# Substitutions in a minibinder against a DUF1269 protein

The target was a bacterial DUF1269 domain-containing family protein.

Target sequence: MKEDSMLGPIDYIAVSFKGNNFDGSVLKALADATERGLIRVVDLVFVIKDADGKVEWAEIEDQEDDLKEVGKLLGHKGDLPLLTEDDVQKLGAQMPNDTSAGILVIEQLWAIPLKKALLHVGGELLAEGRIHPDKVSAAVEEFEQQK

Starting minibinder sequence: RRYRVVFSEEGAGNPDYESFRRLVNRILGSLDADDPDDREFARLFFAMFRKIHRRRYPGVTDGMSPEVVDQ

Predicted complex (target, then binder):
Amino acid sequence: MKEDSMLGPIDYIAVSFKGNNFDGSVLKALADATERGLIRVVDLVFVIKDADGKVEWAEIEDQEDDLKEVGKLLGHKGDLPLLTEDDVQKLGAQMPNDTSAGILVIEQLWAIPLKKALLHVGGELLAEGRIHPDKVSAAVEEFEQQK
Amino acid sequence: RRYRVVFSEEGAGNPDYESFRRLVNRILGSLDADDPDDREFARLFFAMFRKIHRRRYPGVTDGMSPEVVDQ
């Protein structure tokens, strides 16, 4: 990949909203991180499963004025169609009826200068991945017990 | 103040439509219309729900209207 077109690591978060409790702090946190140049939102999908088990979703896109303005706030460009209908349906199958969920796909912009510096000195990416929160929590607990 | 979405009577009595209405109002009704951050989230959610409504119930015109109500 050329340095000028380098992408940061792409991550996703899927969150279930049992009880459907939301507040604006989620959007504010995303907007703040985007404004600071830390991330951009590649995709945001809201998924609902009604009482009959029917799954519906909506994706952030630039075709409607309100969604376009939120997309701008979150740095959305529509350049990476990484989520498929199959991905959404697989999440929906795991959701309880009468619930909702969000799928957030983000690019870690902060990592781009680091990746460029590593490539400049001849480094090669051998592996990358995300460590599951349960494994992280277990490790923290083990460390605190050794003090 | 809370949000409430008024739905078209064209869908009244349809259990599927009523289930969708209840879900939309549960989610939007949880937001504080006097909180600037919640107002932005409500705008996002309403746009997404309107898109879903148009796809799922294409024959129901003027299907959703948001309003702000006292608690």

Every structure and outcome here reflects a computed prediction of the interface rather than a laboratory measurement.

## Ser19Tyr

Let's talk about Ser19Tyr. It was predicted to hurt binding relative to the starting design, our initial baseline. Ser19, in the binder's first helix, had no consistent contact with the target, and with tyrosine the binder could not be placed reliably. The ring may have been too bulky here, though no contacts established that. Serine stayed.

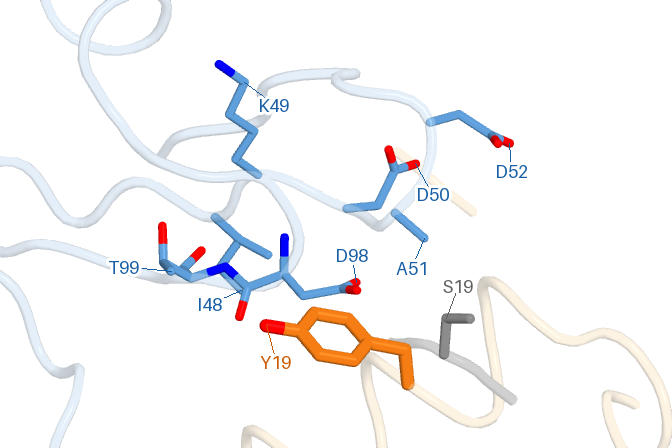
Ser19Tyr is shown with the old side chain in gray, the new one in orange, and target residues including Ile48, Asp50 and Asp52 in blue. In every panel, a dashed line is a polar contact in that particular model; a bond that most other predictions lack is treated as absent in the text.

## Met48Leu + Lys51Tyr + Ile52Ser

It seemed that Met48Leu + Lys51Tyr + Ile52Ser, when placed in the baseline, was highly unfavorable to predicted binding. On the binder's second helix, Met48 had rested against target Leu44, Phe46 and Ala58 through Ile60, while Ile52 covered target Ile48 and Glu56 through Ala58. Binder Lys51 had formed a salt bridge with target Glu61.

The variant had no dependable binding geometry and was set aside. Losing a charge pair and disturbing hydrophobic packing could both have mattered.

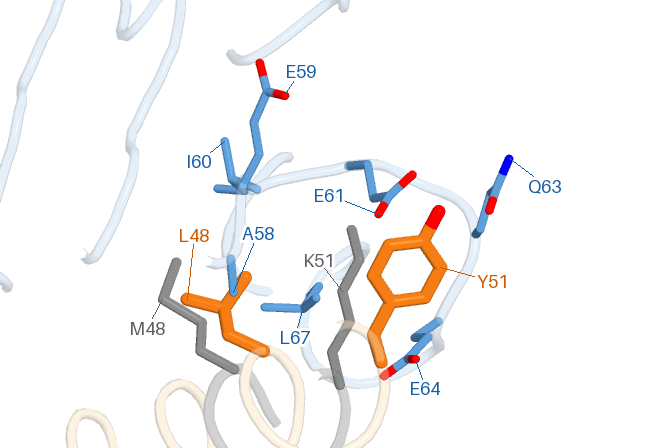
Met48Leu + Lys51Tyr is shown near target Ala58, Ile60 and Glu61, with the variant laid onto the baseline's pose.

## Ile27Glu + Met48Tyr + Phe49Thr

In this model, Ile27Glu + Met48Tyr + Phe49Thr appeared to leave the binder worse at binding. Ile27, on the binder's first helix, had touched target Asn20 and Phe22, and binder Met48 and Phe49 had both met target Phe46. The new arrangement was uncertain. Bringing a charge and two hydroxyl groups to a largely nonpolar surface was plausibly costly, but no single substitution could be blamed. The baseline stood.

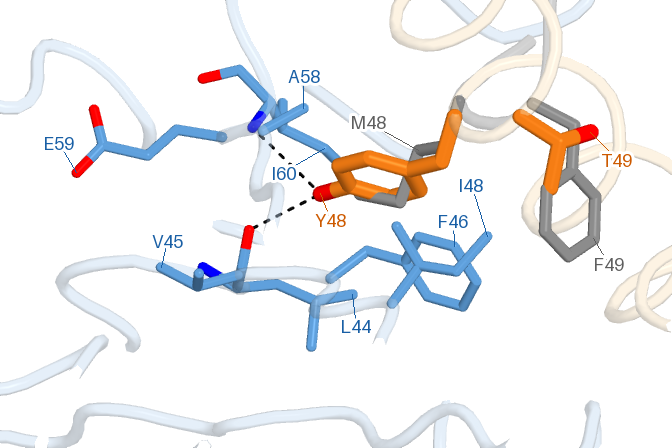
Met48Tyr + Phe49Thr is shown with target Leu44, Phe46, Ile48 and Ala58.

## Ser19Leu

Following Ser19Leu, the binder was expected to bind less tightly, and its position on the target was unresolved. An aromatic and an aliphatic replacement had now both fared worse than serine, suggesting a preference for something small or polar. Serine was again retained.

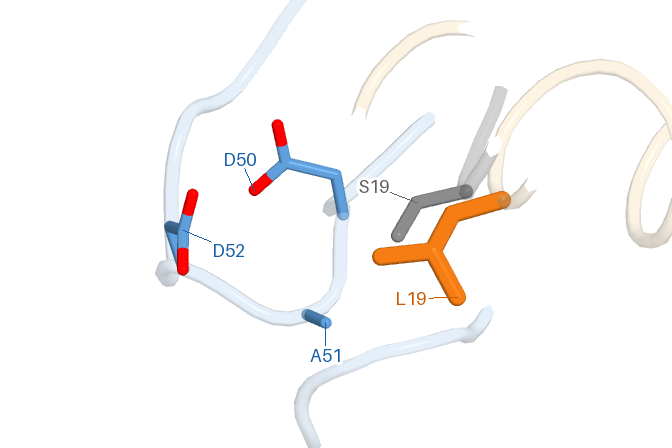
Ser19Leu is shown beside target Asp50, Ala51 and Asp52.

## Phe49Leu

Let's turn to Phe49Leu. It helped predicted binding. On the binder's second helix, Phe49 had contacted target strand residues Phe46 and Ile48, whereas leucine met only Phe46. Losing a contact did not itself explain the gain; perhaps the smaller hydrophobic side chain fitted more comfortably against the strand. This design became the baseline.

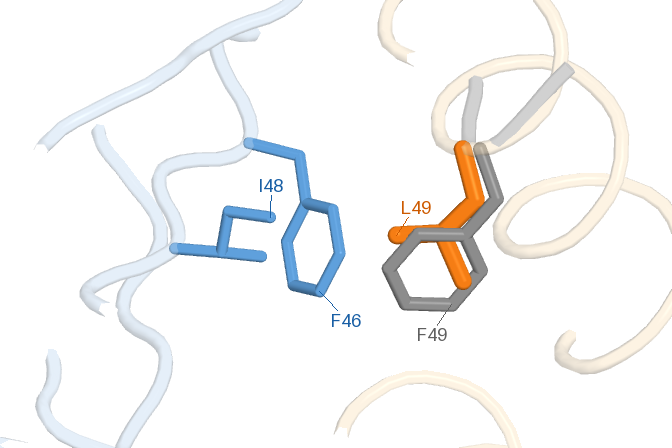
Phe49Leu is shown with target Phe46 and Ile48.

## Leu23Phe + Met48Phe + Ile52Leu

Placed in the new baseline, Leu23Phe + Met48Phe + Ile52Leu seemed strongly unfavorable to modelled binding. Binder Leu23 had lain against target Ile48 and Asp50, while binder Met48 and Ile52 covered the target's strands. No trustworthy placement emerged, and the substitutions were dropped. All three preserved hydrophobic character, so shape was a likelier problem: rigid rings and altered branching need not fit where other nonpolar groups do.

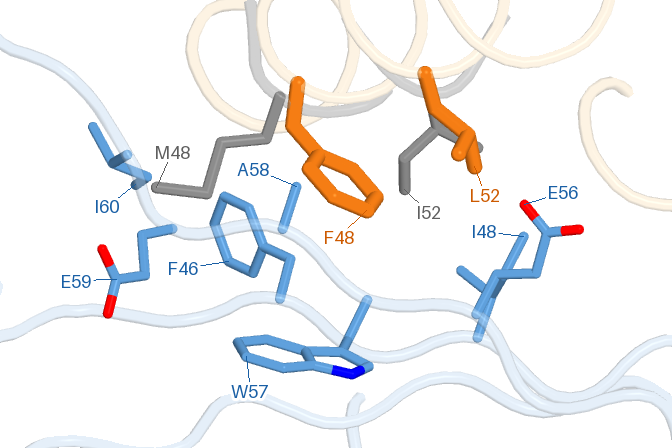
Met48Phe + Ile52Leu is shown with target Phe46, Ile48, Trp57 and Ala58.

## Ile27Met + Asp38Glu + Ile52Thr

In this model, Ile27Met + Asp38Glu + Ile52Thr left the binder far worse at binding. In the baseline, binder Ile27 touched target Asn20, Phe22 and Phe46, and binder Asp38 hydrogen-bonded to the backbone of target Gly24. The variant's contacts could not be assigned. The longer glutamate might have disrupted that bond, and threonine put a hydroxyl where binder Ile52 had offered hydrocarbon. None was kept.

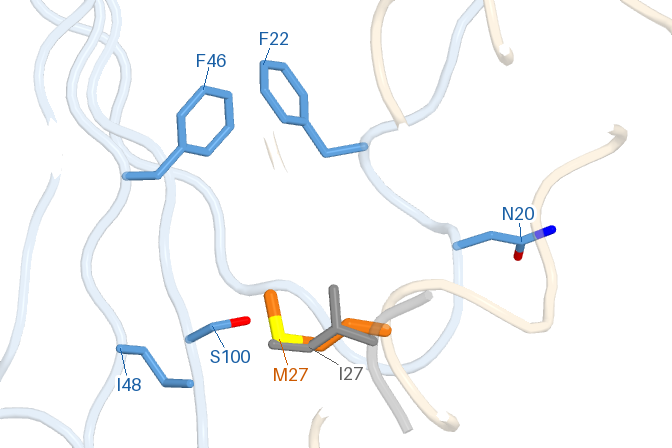
Ile27Met is shown among target Asn20, Phe22 and Phe46.

## Asp38Met + Ala47Arg + Arg55Gln

Following Asp38Met + Ala47Arg + Arg55Gln, the binder was predicted to hold the target less tightly, with no well-defined pose. Methionine could not reproduce binder Asp38's side-chain hydrogen bonding. Arginine added bulk and charge where binder Ala47 had met target Leu67, and glutamine removed the charge that paired binder Arg55 with target Glu56. Any of these might have contributed, and the baseline was unchanged.

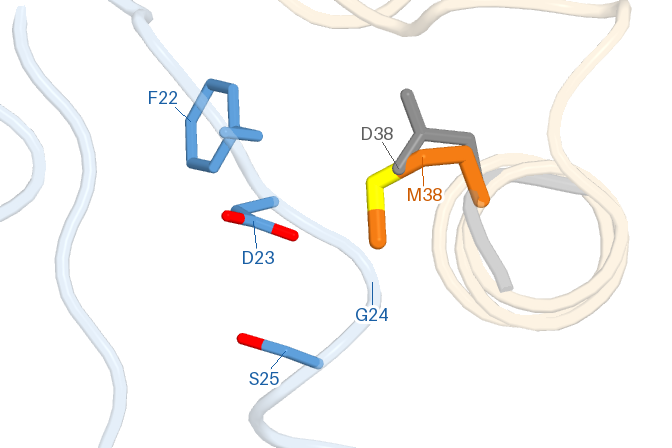
Asp38Met is shown near target Asp23 and Gly24, with the variant laid onto the baseline's pose.

## Asp37Lys

Let's consider Asp37Lys. It hurt predicted binding. Asp37, early in the binder's second helix, had sat against target Gly24 and Lys28. Reversing its charge plausibly introduced repulsion from that lysine, although the complex was too uncertain to show it. Aspartate stayed.

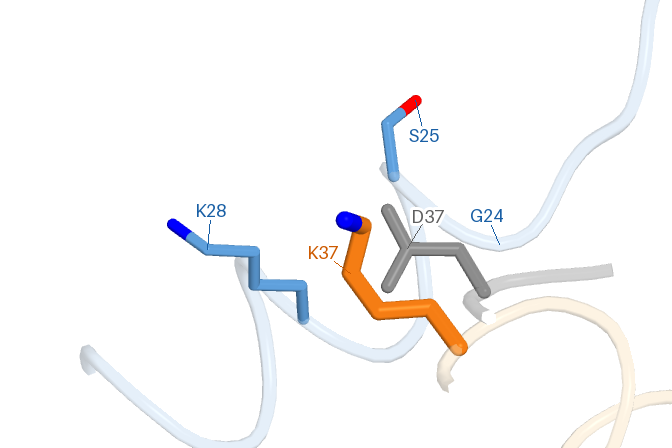
Asp37Lys is shown with target Gly24, Ser25 and Lys28.

## Phe41Leu

It seemed that Phe41Leu was roughly inconsequential for predicted binding, although the binder shifted. Its Phe41 had touched target Phe22, Asp23, Gly24 and Leu27. Leucine kept target Leu27 and reached Lys28, Ala31, Leu73 and Leu74, while binder Arg26 lost its salt bridge with target Asp98. The new hydrophobic contacts may have offset the losses. Phenylalanine was retained.

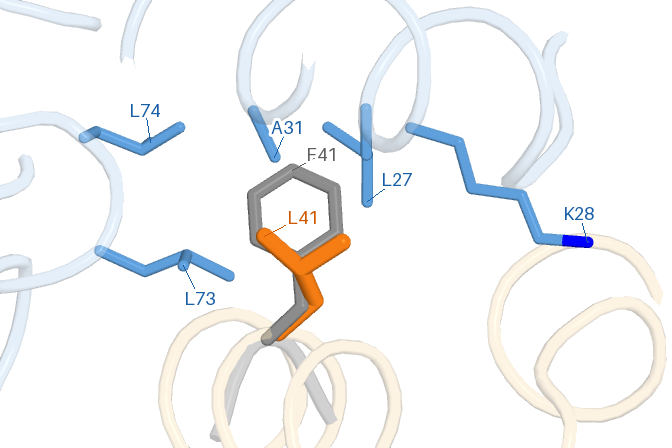
Phe41Leu is shown near target Leu27, Ala31 and Leu73, with the old binder laid onto the new pose.

## Ile27His

In this model, Ile27His appeared to leave the binder about as good at binding as before. Histidine kept the contacts with target Phe22 and Phe46, gave up Asn20, and hydrogen-bonded to Ser100. Binder Arg26 also gained a hydrogen bond to the backbone of target Asp98. Having a bonding partner may have compensated for placing a polar ring at this site. The baseline kept isoleucine.

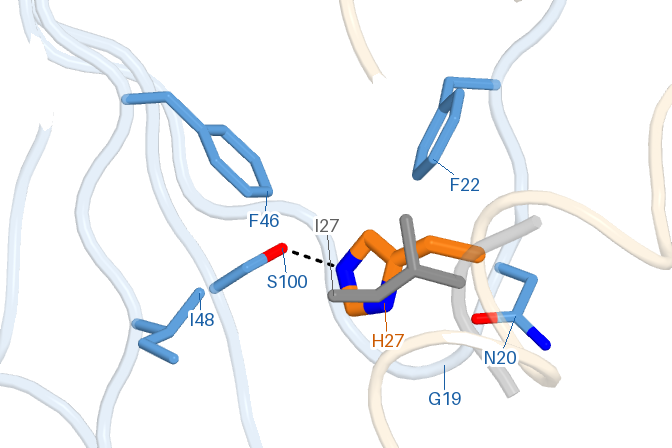
Ile27His is shown with target Phe22, Phe46 and Ser100.

## Leu23Phe

Following Leu23Phe alone, the binder was expected to bind less tightly. This first-helix position still touched target Ile48, but exchanged Asp50 for Asn20, Asp98 and Thr99. Meanwhile, binder Met48 lost contact with target Leu44. The ring's added neighbors were all polar and perhaps offered little reward for its bulk. Leucine stayed.

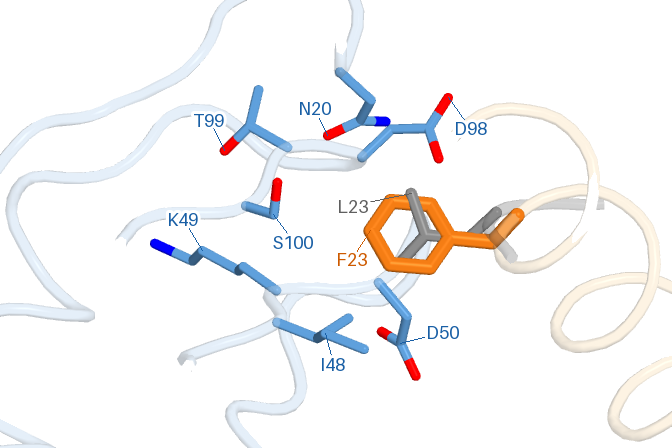
Leu23Phe is shown among target Asn20, Ile48, Asp98 and Thr99.

## Ser30Trp

Let's talk about Ser30Trp. It weakened computed binding. Ser30, at the end of the binder's first helix, had touched target Asn21 and hydrogen-bonded to the backbone of Asn20. Tryptophan merely leaned against Asn20. Losing the bond to this loop probably mattered more than a new contact between binder Lys51 and target Glu64. Serine was kept.

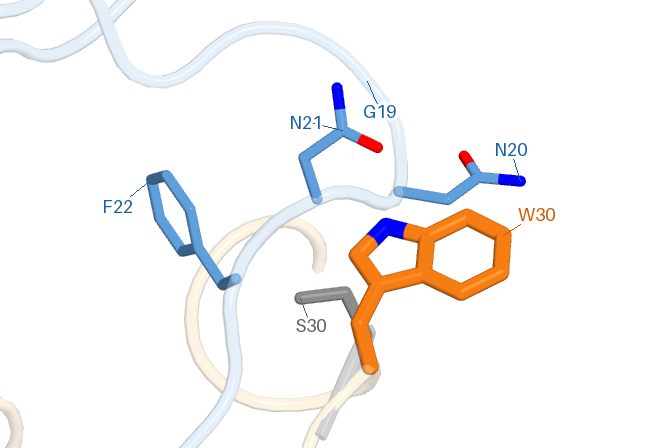
Ser30Trp is shown beside target Asn20, Asn21 and Phe22.

## Ile27Leu + Phe45Leu + Arg56Tyr

It seemed that Ile27Leu + Phe45Leu + Arg56Tyr, when placed in the baseline, was favorable to predicted binding. Binder Leu27 kept target Phe46 but traded Asn20 and Phe22 for Ser100. Binder Leu45 likewise kept target Phe46 and lost Phe22.

Binder Arg56 had paired with target Asp50 while lying near the like-charged Lys54. Tyrosine instead lay along target Glu56 and Trp57 and hydrogen-bonded to the latter's backbone. That bond and reduced repulsion could have helped, but this design isolated neither. All three substitutions entered the baseline.

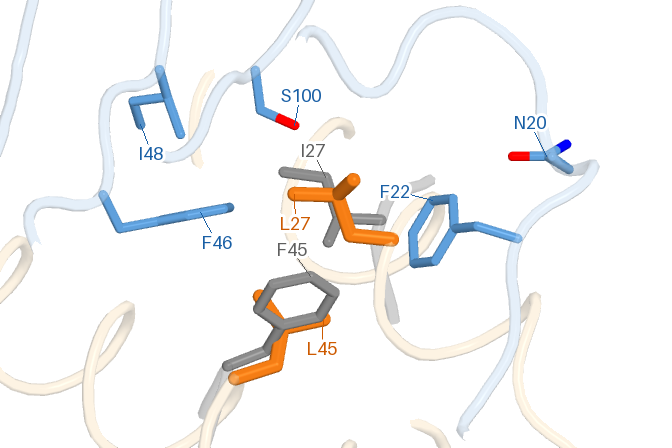
Ile27Leu + Phe45Leu is shown with target Phe22, Phe46 and Ser100.

## Asp38Leu + Glu40Trp + Phe41Trp

In this model, Asp38Leu + Glu40Trp + Phe41Trp appeared to make binding worse. Binder Leu38 still touched target Asp23 and Gly24 but lacked the backbone hydrogen bond. Binder position 40 moved from target Leu27 to Glu69, Val70 and Leu73, and position 41 lost target Gly24. Binder Asp37 gained a salt bridge with target Lys28, while binder Lys51 lost one with target Glu61. Extra hydrophobic bulk apparently did not repay the disruption, and the design was set aside.

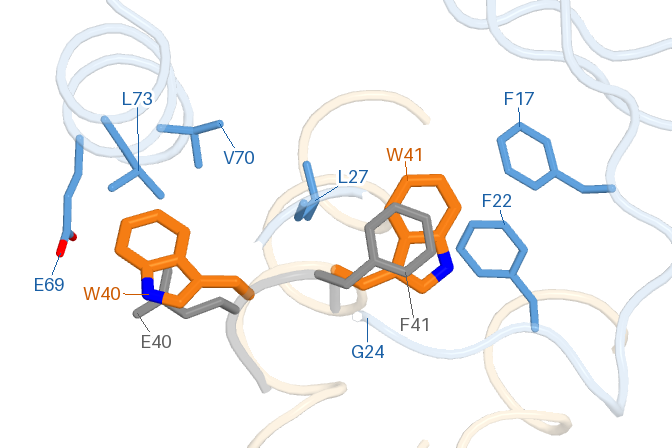
Glu40Trp + Phe41Trp is shown with target Phe22, Leu27, Val70 and Leu73.

## Leu27Ile

Following Leu27Ile, the binder was predicted to bind far more tightly. The restored isoleucine left target Ser100 and regained Asn20 and Phe22 while keeping Phe46. Nearby, binder Ser30 gained a hydrogen bond to the backbone of target Phe22, and binder Phe41 added contacts with target Asp23 and Val26.

Isoleucine branches closer to the backbone than leucine, which may have seated this region better against the target's loop. The result also suggested that the earlier triple substitution owed its gain to Phe45Leu, Arg56Tyr or both. This design became the baseline.

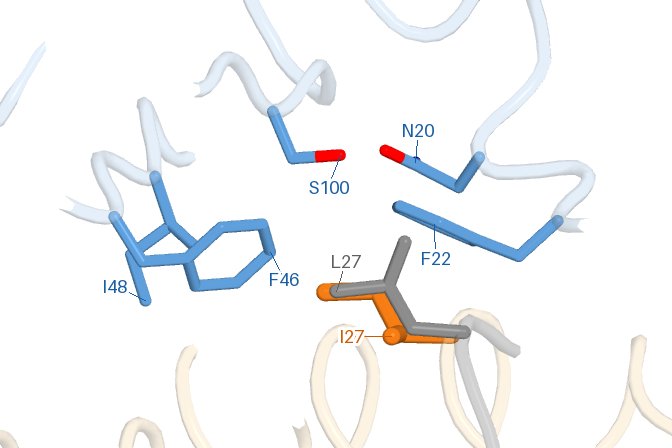
Leu27Ile is shown with target Asn20, Phe22, Phe46 and Ser100.

## Leu45Arg

Let's look at Leu45Arg. It severely hurt predicted binding. Binder Leu45 had been nestled against target Phe22 and Phe46 in the current baseline. Arginine replaced both contacts with a hydrogen bond to target Asn20, and binder Ile27 also lost target Phe22. A charged group probably suited this aromatic patch poorly, despite new hydrogen bonds elsewhere. Leucine stayed.

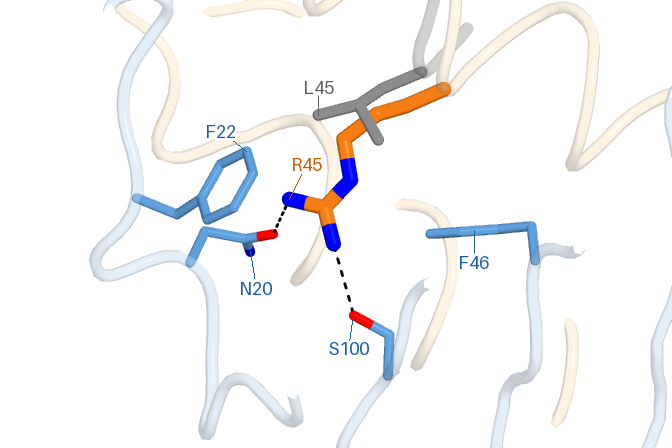
Leu45Arg is shown among target Asn20, Phe22 and Phe46.

## Ile52Val

It seemed that Ile52Val was unfavorable to modelled binding. Valine preserved the contacts with target Glu56, Trp57 and Ala58 but no longer reached Ile48. Isoleucine's additional carbon apparently helped span the two strands, and the baseline retained it.

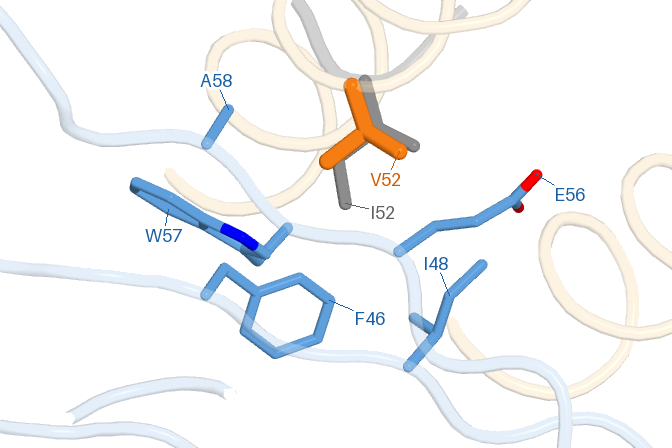
Ile52Val is shown with target Ile48, Glu56, Trp57 and Ala58.

## The design with Phe45Leu + Phe49Leu + Arg56Tyr

The best design overall carried Phe45Leu + Phe49Leu + Arg56Tyr. It ranked far above the start in predicted binding, and its interface was modelled with confidence.

Final sequence: RRYRVVFSEEGAGNPDYESFRRLVNRILGSLDADDPDDREFARLLFAMLRKIHRRYYPGVTDGMSPEVVDQ

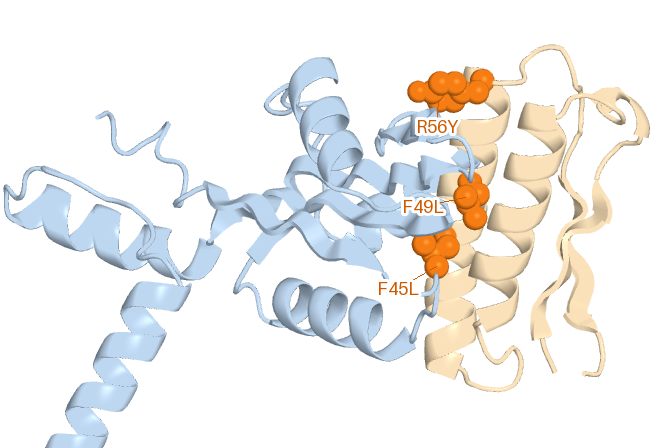
The whole final complex is shown with the target in pale blue, the binder in pale orange, and the side chains of Phe45Leu + Phe49Leu + Arg56Tyr as orange spheres.

## What the target wanted from a binder

The predictions favored a closely fitted hydrophobic center over target Phe22, Phe46, Ile48 and Ala58, supplied by binder Leu23, Ile27, Leu45, Met48, Leu49 and Ile52. Leucine outperformed phenylalanine at positions 23 and 49. Isoleucine beat valine at 52 and leucine at 27, where histidine was tolerated. Met48 was changed only in combinations, all unfavorable, so its own requirements remained uncertain. Position 41 accepted either phenylalanine or leucine.

Around this center, the favored design hydrogen-bonded to the target's backbone through Ser30, Asp38, Lys51, Arg55 and Tyr56. It also kept a small residue at 19, an acidic one at 37 near target Lys28, and basic side chains on the second helix facing target Glu61, Glu64, Asp66 and Glu85. The predictions argued against bulk at binder positions 19 and 30, positive charge at 37 or 45, and trading backbone hydrogen bonds for larger hydrophobic groups.